The site on Cmr5, a bacterial CRISPR type III-B/RAMP module-associated protein, posed a problem of mixed chemistry. Its helices presented aliphatic and aromatic side chains among acidic ones, so a binder had to cover greasy surface while giving the neighbouring charges either partners or room.

Target sequence: MNLDTLCAHYGYKIVQRAAAELGQLPKDKKGRLENTVTKALGVLQEDGVYAMFLFLDYFKDRGESHGAGDAFSLAVELLRNPPLRLLRGRSRANGEQDDFPALADLGEDLDQLLLARQMLEQTFIYARYHAKALPTASGGGE

Starting sequence of the 92-residue minibinder: MRRRRYPKEDVEDAIDELIDRASDDPSPAERLAMEQVRRFLRRQIRRDSGDEDDEDGYVDEELFGFLLHMAKRMAPDDPELIAQLERWKDGR

Predicted starting complex, target first:
Amino acid sequence: MNLDTLCAHYGYKIVQRAAAELGQLPKDKKGRLENTVTKALGVLQEDGVYAMFLFLDYFKDRGESHGAGDAFSLAVELLRNPPLRLLRGRSRANGEQDDFPALADLGEDLDQLLLARQMLEQTFIYARYHAKALPTASGGGE
Amino acid sequence: MRRRRYPKEDVEDAIDELIDRASDDPSPAERLAMEQVRRFLRRQIRRDSGDEDDEDGYVDEELFGFLLHMAKRMAPDDPELIAQLERWKDGR
């Protein structure tokens, strides 16, 4: 699988996971998903990789957004799993799972940080296209 | 809902305090991460207060909530900073 195909795959998975089993969302949730992905891409482009993940982490439990947690988790998977393997362990000093130390450590190798940024940028571009294309649930629109 | 507004200068001071406390002798990688955070927050302040040269501008309560969230992520071992920010958010 080439790197562009990998980005397209993860971009699709973000939207599919946010749409759950139905493969569609009510209009308001579809709009929130589109907004989440678009804003995350903007933060990535303007501020960087760490800032984008911090943005997603902030919004993952907030009702005015949709899909931030899914985007966070899948973006981490993209960077951690083969073929990229850009992230190391997930432990915090207190033993809890936390991705932020590994995300900060991306800056130890600027070539790896640049690759991570490029992969994430393309992934979120694909996710934005998929969010726009996602079918709207017509019968449940309240 | 009524939102509290925070003077732009106070929020900028809090950001500087957060960055200073989160990084005691930071590695180059940690410094890059901190600069990303600073840039992000300064961009949000410009959006909420308008012109960044407006010293009398105000920042939305939601941005202050984001600052508090970041303090918990970046300086988890500094409960005094977190408590100060929470008191300030509550108007105390």

All structures and changes in binding described here came from computation, not from measurement.

The binder began with its second and third helices against the target. Helix 2 ran from the target's G107 and E108 past Y50 to D47, while helix 3 lay over L54, F55 and Y58 and reached D57. Each variant was built on the current lead, initially this starting design.

F40->Y left the binder's predicted hold on the target tighter. This helix 2 ring had rested against the target's V43, D47, A51 and F55, and tyrosine kept all but A51. A hydroxyl may suit the boundary between hydrophobic and acidic surface, although no new hydrogen bond appeared. The variant became the current lead.

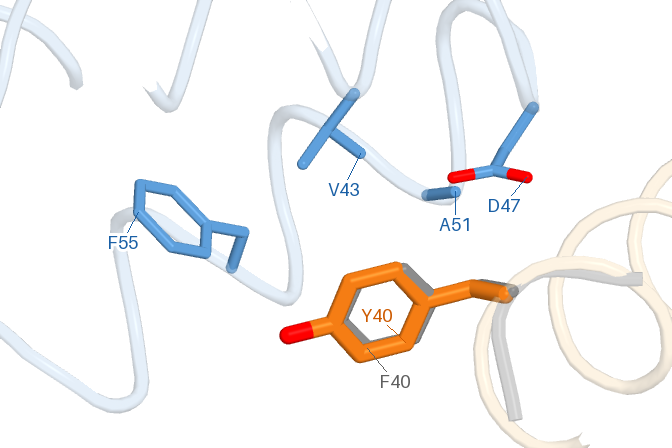
F40->Y beside target V43, D47, A51 and F55, with the old side chain gray, the new one orange and target residues blue. Throughout, dashed lines are the polar contacts of just the one model drawn; the description keeps to bonds found in a majority of the models.

V37->I with M70->L rendered the binder less potent in the prediction. Position 37 in helix 2 still met the target's Y50 and L54, and position 70 in helix 3 still met L54, but the binder's Q36 lost its packing against Y50. Altered branching may have shifted the helices, though neither substitution could be blamed alone. Both were dropped.

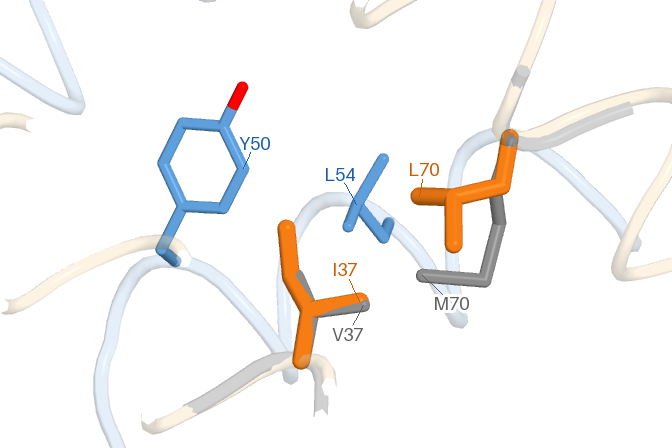
V37->I and M70->L with target Y50 and L54.

With F66->V, the modelled association seemed to hold about level. The helix 3 phenylalanine had touched the target's F55 and Y58, whereas valine reached only Y58. The large ring thus appeared dispensable, but the current lead stayed unchanged.

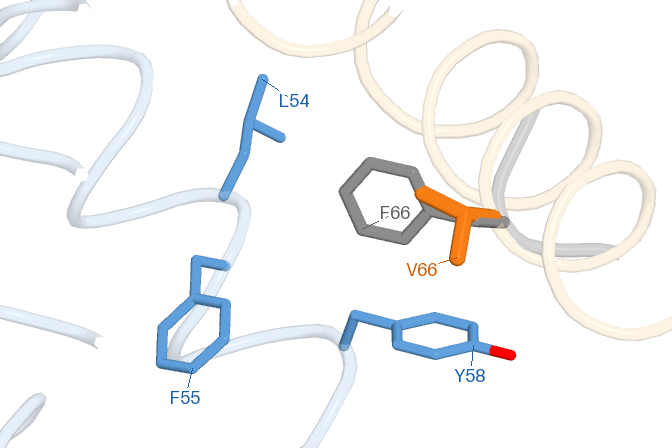
F66->V near target L54, F55 and Y58.

The binder bearing A29->M was predicted to engage the target far less tightly than the current lead. Alanine, early in helix 2, had nestled against the target's G107 and E108, and with methionine no reliable complex emerged. Glycine lets a partner come very close, probably leaving little room for a long side chain. Alanine was retained.

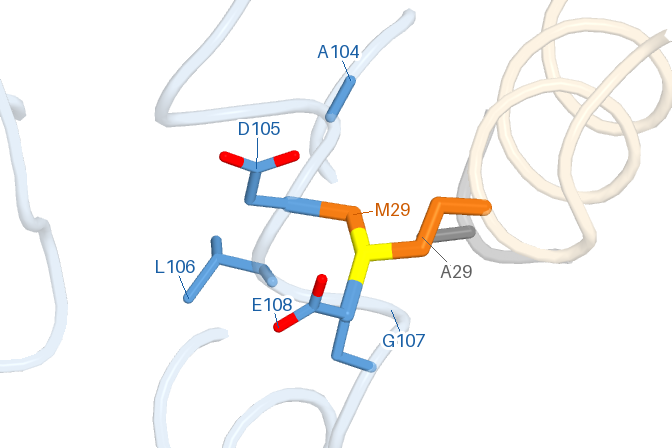
A29->M beside target A104, G107 and E108.

L32->R, Q36->R and R39->A, all in helix 2, left the computed hold far looser, with no trustworthy binding arrangement. The binder's L32 had only grazed the target's G107, L110 and L113, and its R39 had brushed E46 and D47. Q36, however, had hydrogen-bonded to the target backbone at V49, Y50 and A51. Losing that amide was a plausible cause, though it was not isolated, and the set was discarded.

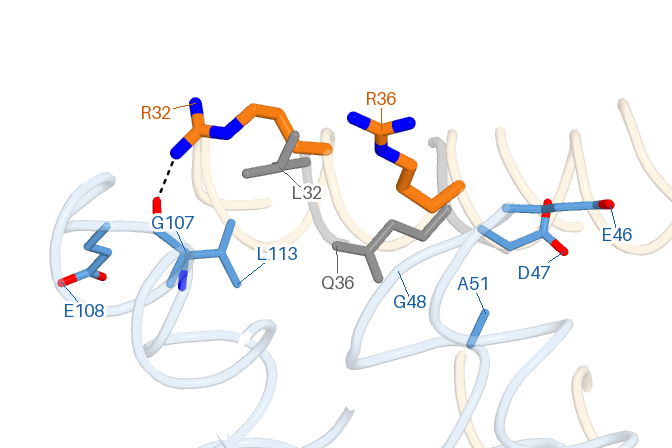
Q36->R and L32->R with target D47, G48, G107 and L113.

Q36->V, R39->N and E62->V rendered the modelled binder far less potent, and its placement became uncertain. Valine at 62, in helix 3, removed a charge that had been close to the target's like-charged E64, but valine at 36 had no polar group to offer the target backbone. Any electrostatic relief was apparently outweighed, and none of these substitutions was kept.

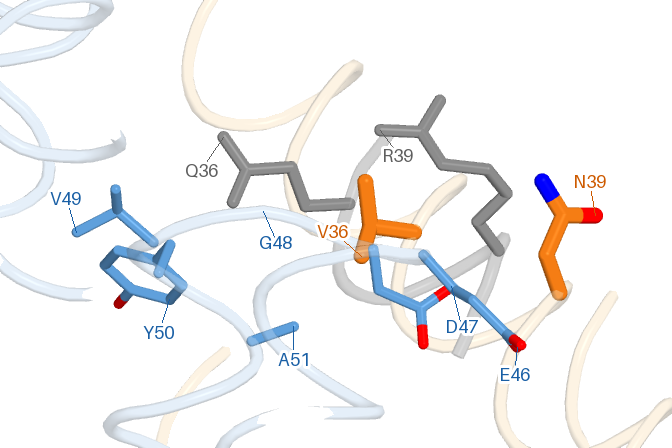
Q36->V and R39->N near target E46, D47, V49, Y50 and A51.

With M70->F, the predicted association seemed to improve. Phenylalanine met the target's L54 as methionine had, while the binder's H69 gained contact with L54 and its R73 gained a salt bridge to the target's D98. The rigid ring may have seated helix 3 better on the hydrophobic patch. F70 was carried forward.

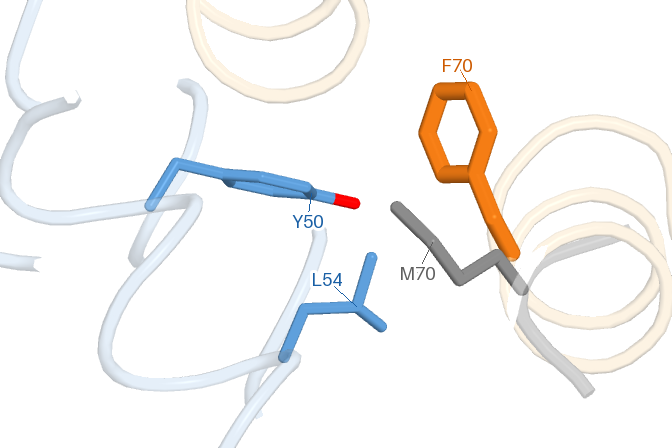
M70->F with target Y50 and L54.

The variant bearing L32->M, V37->M and F70->I engaged the target far less tightly in the model. Position 32 remained peripheral, M37 lost the target's Y50, and I70 made no consistent contact. The binder's Y40 and F66 also parted from the target's F55, and its H69 from L54. This broad loss of hydrophobic coverage probably explained the result, and the variant was set aside.

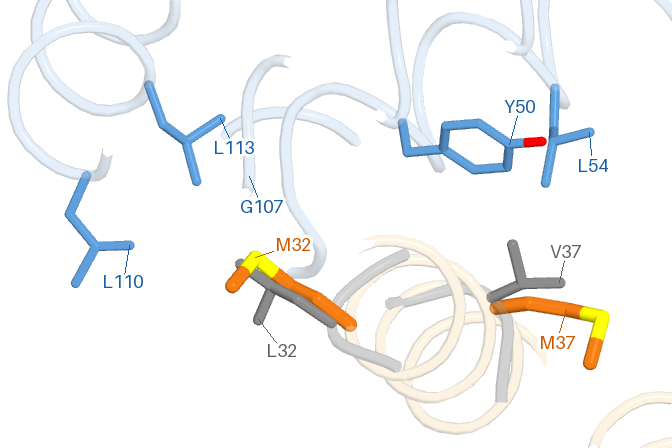
L32->M and V37->M with target Y50, L54, G107, L110 and L113.

E62->D with R73->K, both in helix 3, left the predicted hold tighter. Aspartate gave up glutamate's contacts with the target's Y58 and F59, but escaped its E64 and formed a salt bridge with its R62. Lysine kept the bridge to the target's D57 and the contact with F100, lost L54 and D98, and no longer approached the positive K60. Reduced repulsion at either position could have helped, and both substitutions entered the current lead.

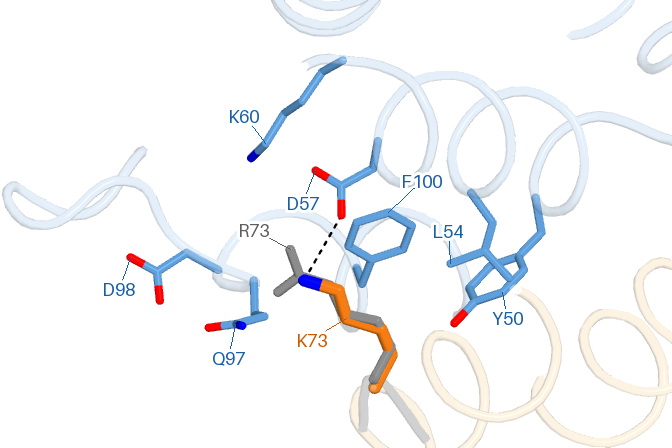
R73->K among target D57, K60, D98 and F100.

Q36->R with F70->P rendered the binder far less potent by prediction, and no dependable complex was found. The pair removed both the amide bonded to the target backbone and the ring then lying across the target's Y50 and L54. Proline also tends to disrupt helices, so either substitution might have sufficed. Neither was adopted.

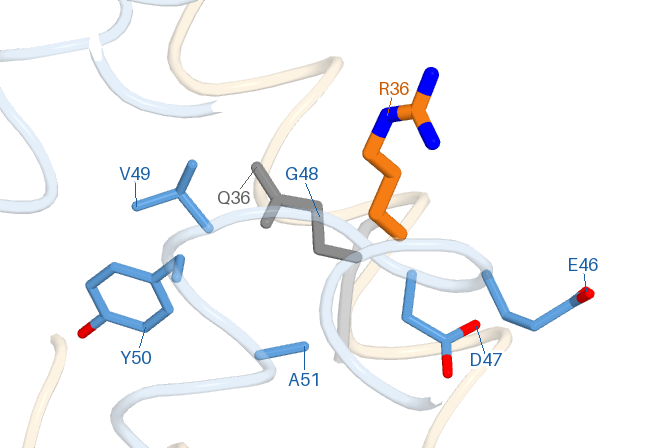
Q36->R beside target D47, G48, V49, Y50 and A51.

With D62->E and F70->Y, the computed association seemed to deteriorate. Glutamate preserved the salt bridge to the target's R62 but again came near its E64, while tyrosine kept the target's L54 and lost Y50. Charge repulsion or a hydroxyl in hydrophobic surroundings could each have cost something. The current lead stood.

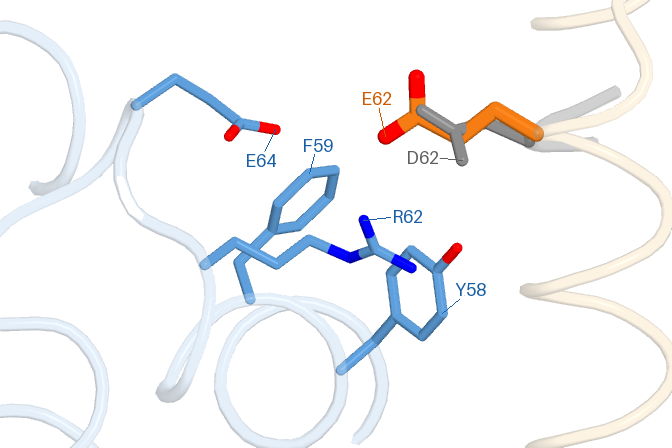
D62->E with target Y58, F59, R62 and E64.

The binder bearing Q36->L, D62->E and F70->L was expected to engage far less tightly, and could not be placed on the target with confidence. Leucine resembles glutamine in size, but its side chain cannot hydrogen-bond to the target's V49 to A51 backbone. The ring over the target's Y50 and L54 was gone too and the acid at 62 was longer, so the cause remained ambiguous. The set was dropped.

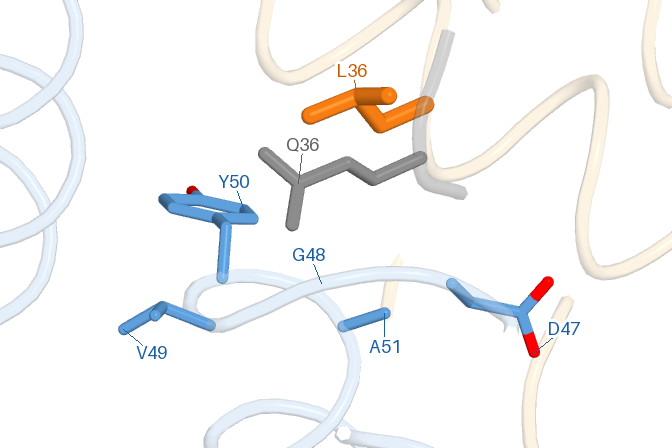
Q36->L near target D47, G48, V49, Y50 and A51.

A29->H left the modelled hold looser. Histidine kept alanine's contacts with the target's G107 and E108, added A104 and D105, and hydrogen-bonded to D105. The extra contacts did not account for the decline; as with methionine, bulk may have prevented helix 2 from settling closely. Alanine remained.

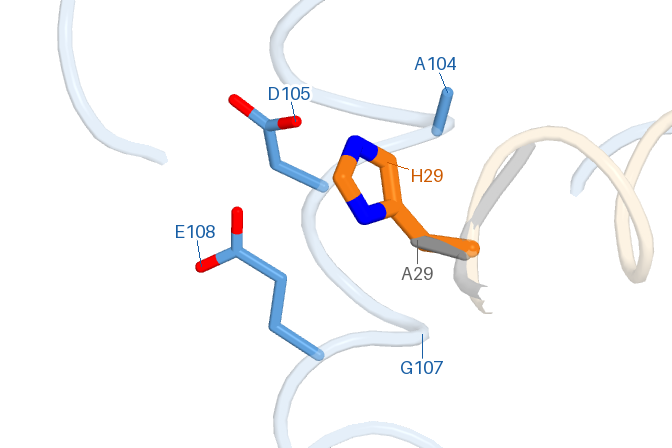
A29->H with target A104, D105, G107 and E108.

V37->A with F66->N rendered the predicted binding far less potent. Alanine lost the target's Y50 and scarcely reached L54, and asparagine retained Y58 without L54 or F55. The binder's H69 also left L54, although its Y40 regained the target's A51. Stripping hydrophobic cover from around L54 was the likely cost, and the pair was discarded.

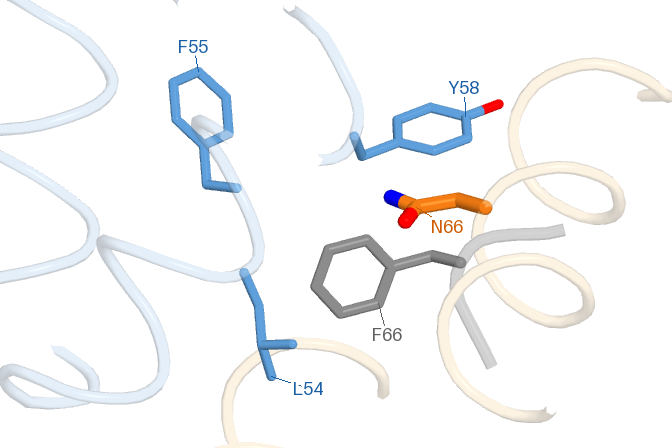
F66->N beside target L54, F55 and Y58.

With A29->L, L32->K and F66->L, the modelled association seemed to deteriorate sharply, leaving no credible docked structure. The binder's A29 and L32 had both adjoined the target's G107, and its F66 had covered L54, F55 and Y58. Since even valine had been tolerated at 66, crowding or added charge near G107 was the likelier explanation. The current lead was unchanged.

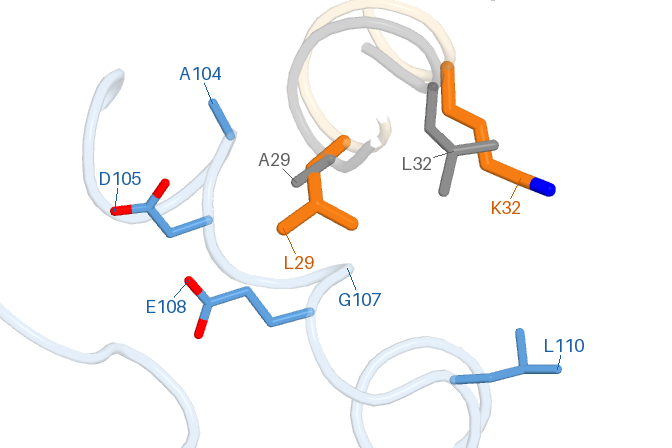
A29->L and L32->K near target A104, G107, E108 and L110.

The variant bearing R38->E and F66->V was predicted to engage the target more tightly than the current lead. Position 38 in helix 2 made no lasting target contact before or after, and valine kept the target's L54 and Y58 while releasing F55. The binder's D62 gained contact with Y58 and F59, and its K73 bridged to the target's D98. F66->V alone had been about neutral in an earlier background, so the gain might have reflected its new neighbours, an indirect effect of E38, or both. The pair was carried forward.

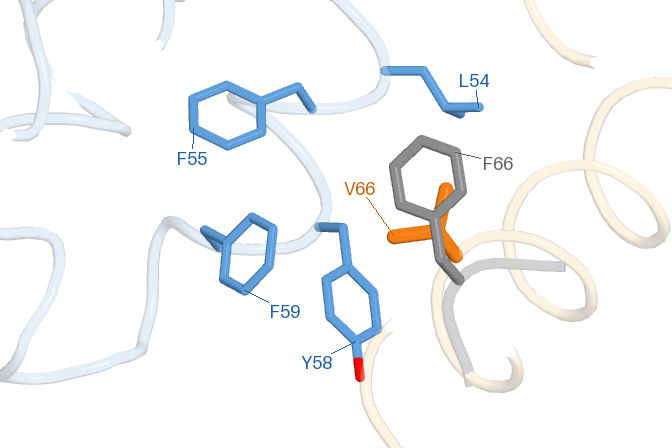
F66->V with target L54, F55, Y58 and F59.

A29->G, R39->S and D48->Q, all in helix 2, left the computed hold tighter. Glycine exchanged alanine's packing for a backbone hydrogen bond to the target's E108, which the binder's S27 and P28 now also contacted. Serine hydrogen-bonded to the target's D47, whose backbone arginine had bound, and position 48 stayed off the interface. The binder's R3 gained a salt bridge to the target's E64, while its Q36 lost packing against Y50. A closer approach at 29 fitted the earlier results there, although credit could not be assigned to one substitution. All were kept.

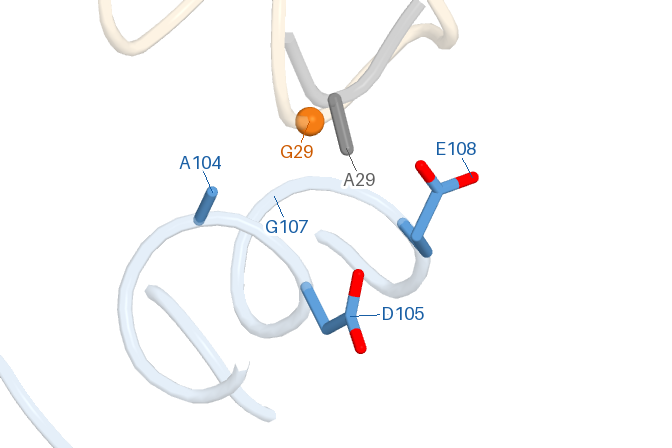
A29->G beside target A104, D105, G107 and E108.

This last variant was the best overall, with a confidently modelled interface and far stronger predicted binding than the start. It carried A29->G, R38->E, R39->S, F40->Y, D48->Q, E62->D, F66->V, M70->F and R73->K.

Final sequence: MRRRRYPKEDVEDAIDELIDRASDDPSPGERLAMEQVESYLRRQIRRQSGDEDDEDGYVDEDLFGVLLHFAKKMAPDDPELIAQLERWKDGR

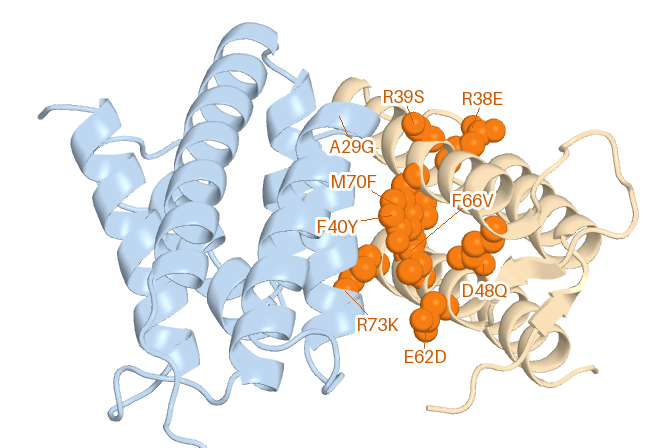
The final complex, with the target pale blue, the binder pale orange and side chains that differ from the start as orange spheres.

For this target, the predictions favored glycine or alanine at binder position 29, facing the target's G107 and E108, and glutamine at 36, bonded to the target's V49 to A51 backbone. Every variant lacking that glutamine fared far worse, although each had other substitutions too. Over the hydrophobic patch they favored valine at binder position 37 and phenylalanine at 70 against the target's Y50 and L54, tyrosine at 40 against V43, D47 and F55, and a nonpolar residue at 66, where valine sufficed.

Around that patch, the favored design matched the target's D47 with the binder's S39 and R43, the target's D57 with the binder's H69 and K73, and the target's R62 with a short acid at binder position 62. The predictions argued against bulk at 29, giving up the amide at 36, thinning the cover of the target's Y50 and L54, and, more tentatively, extending an acid toward its E64.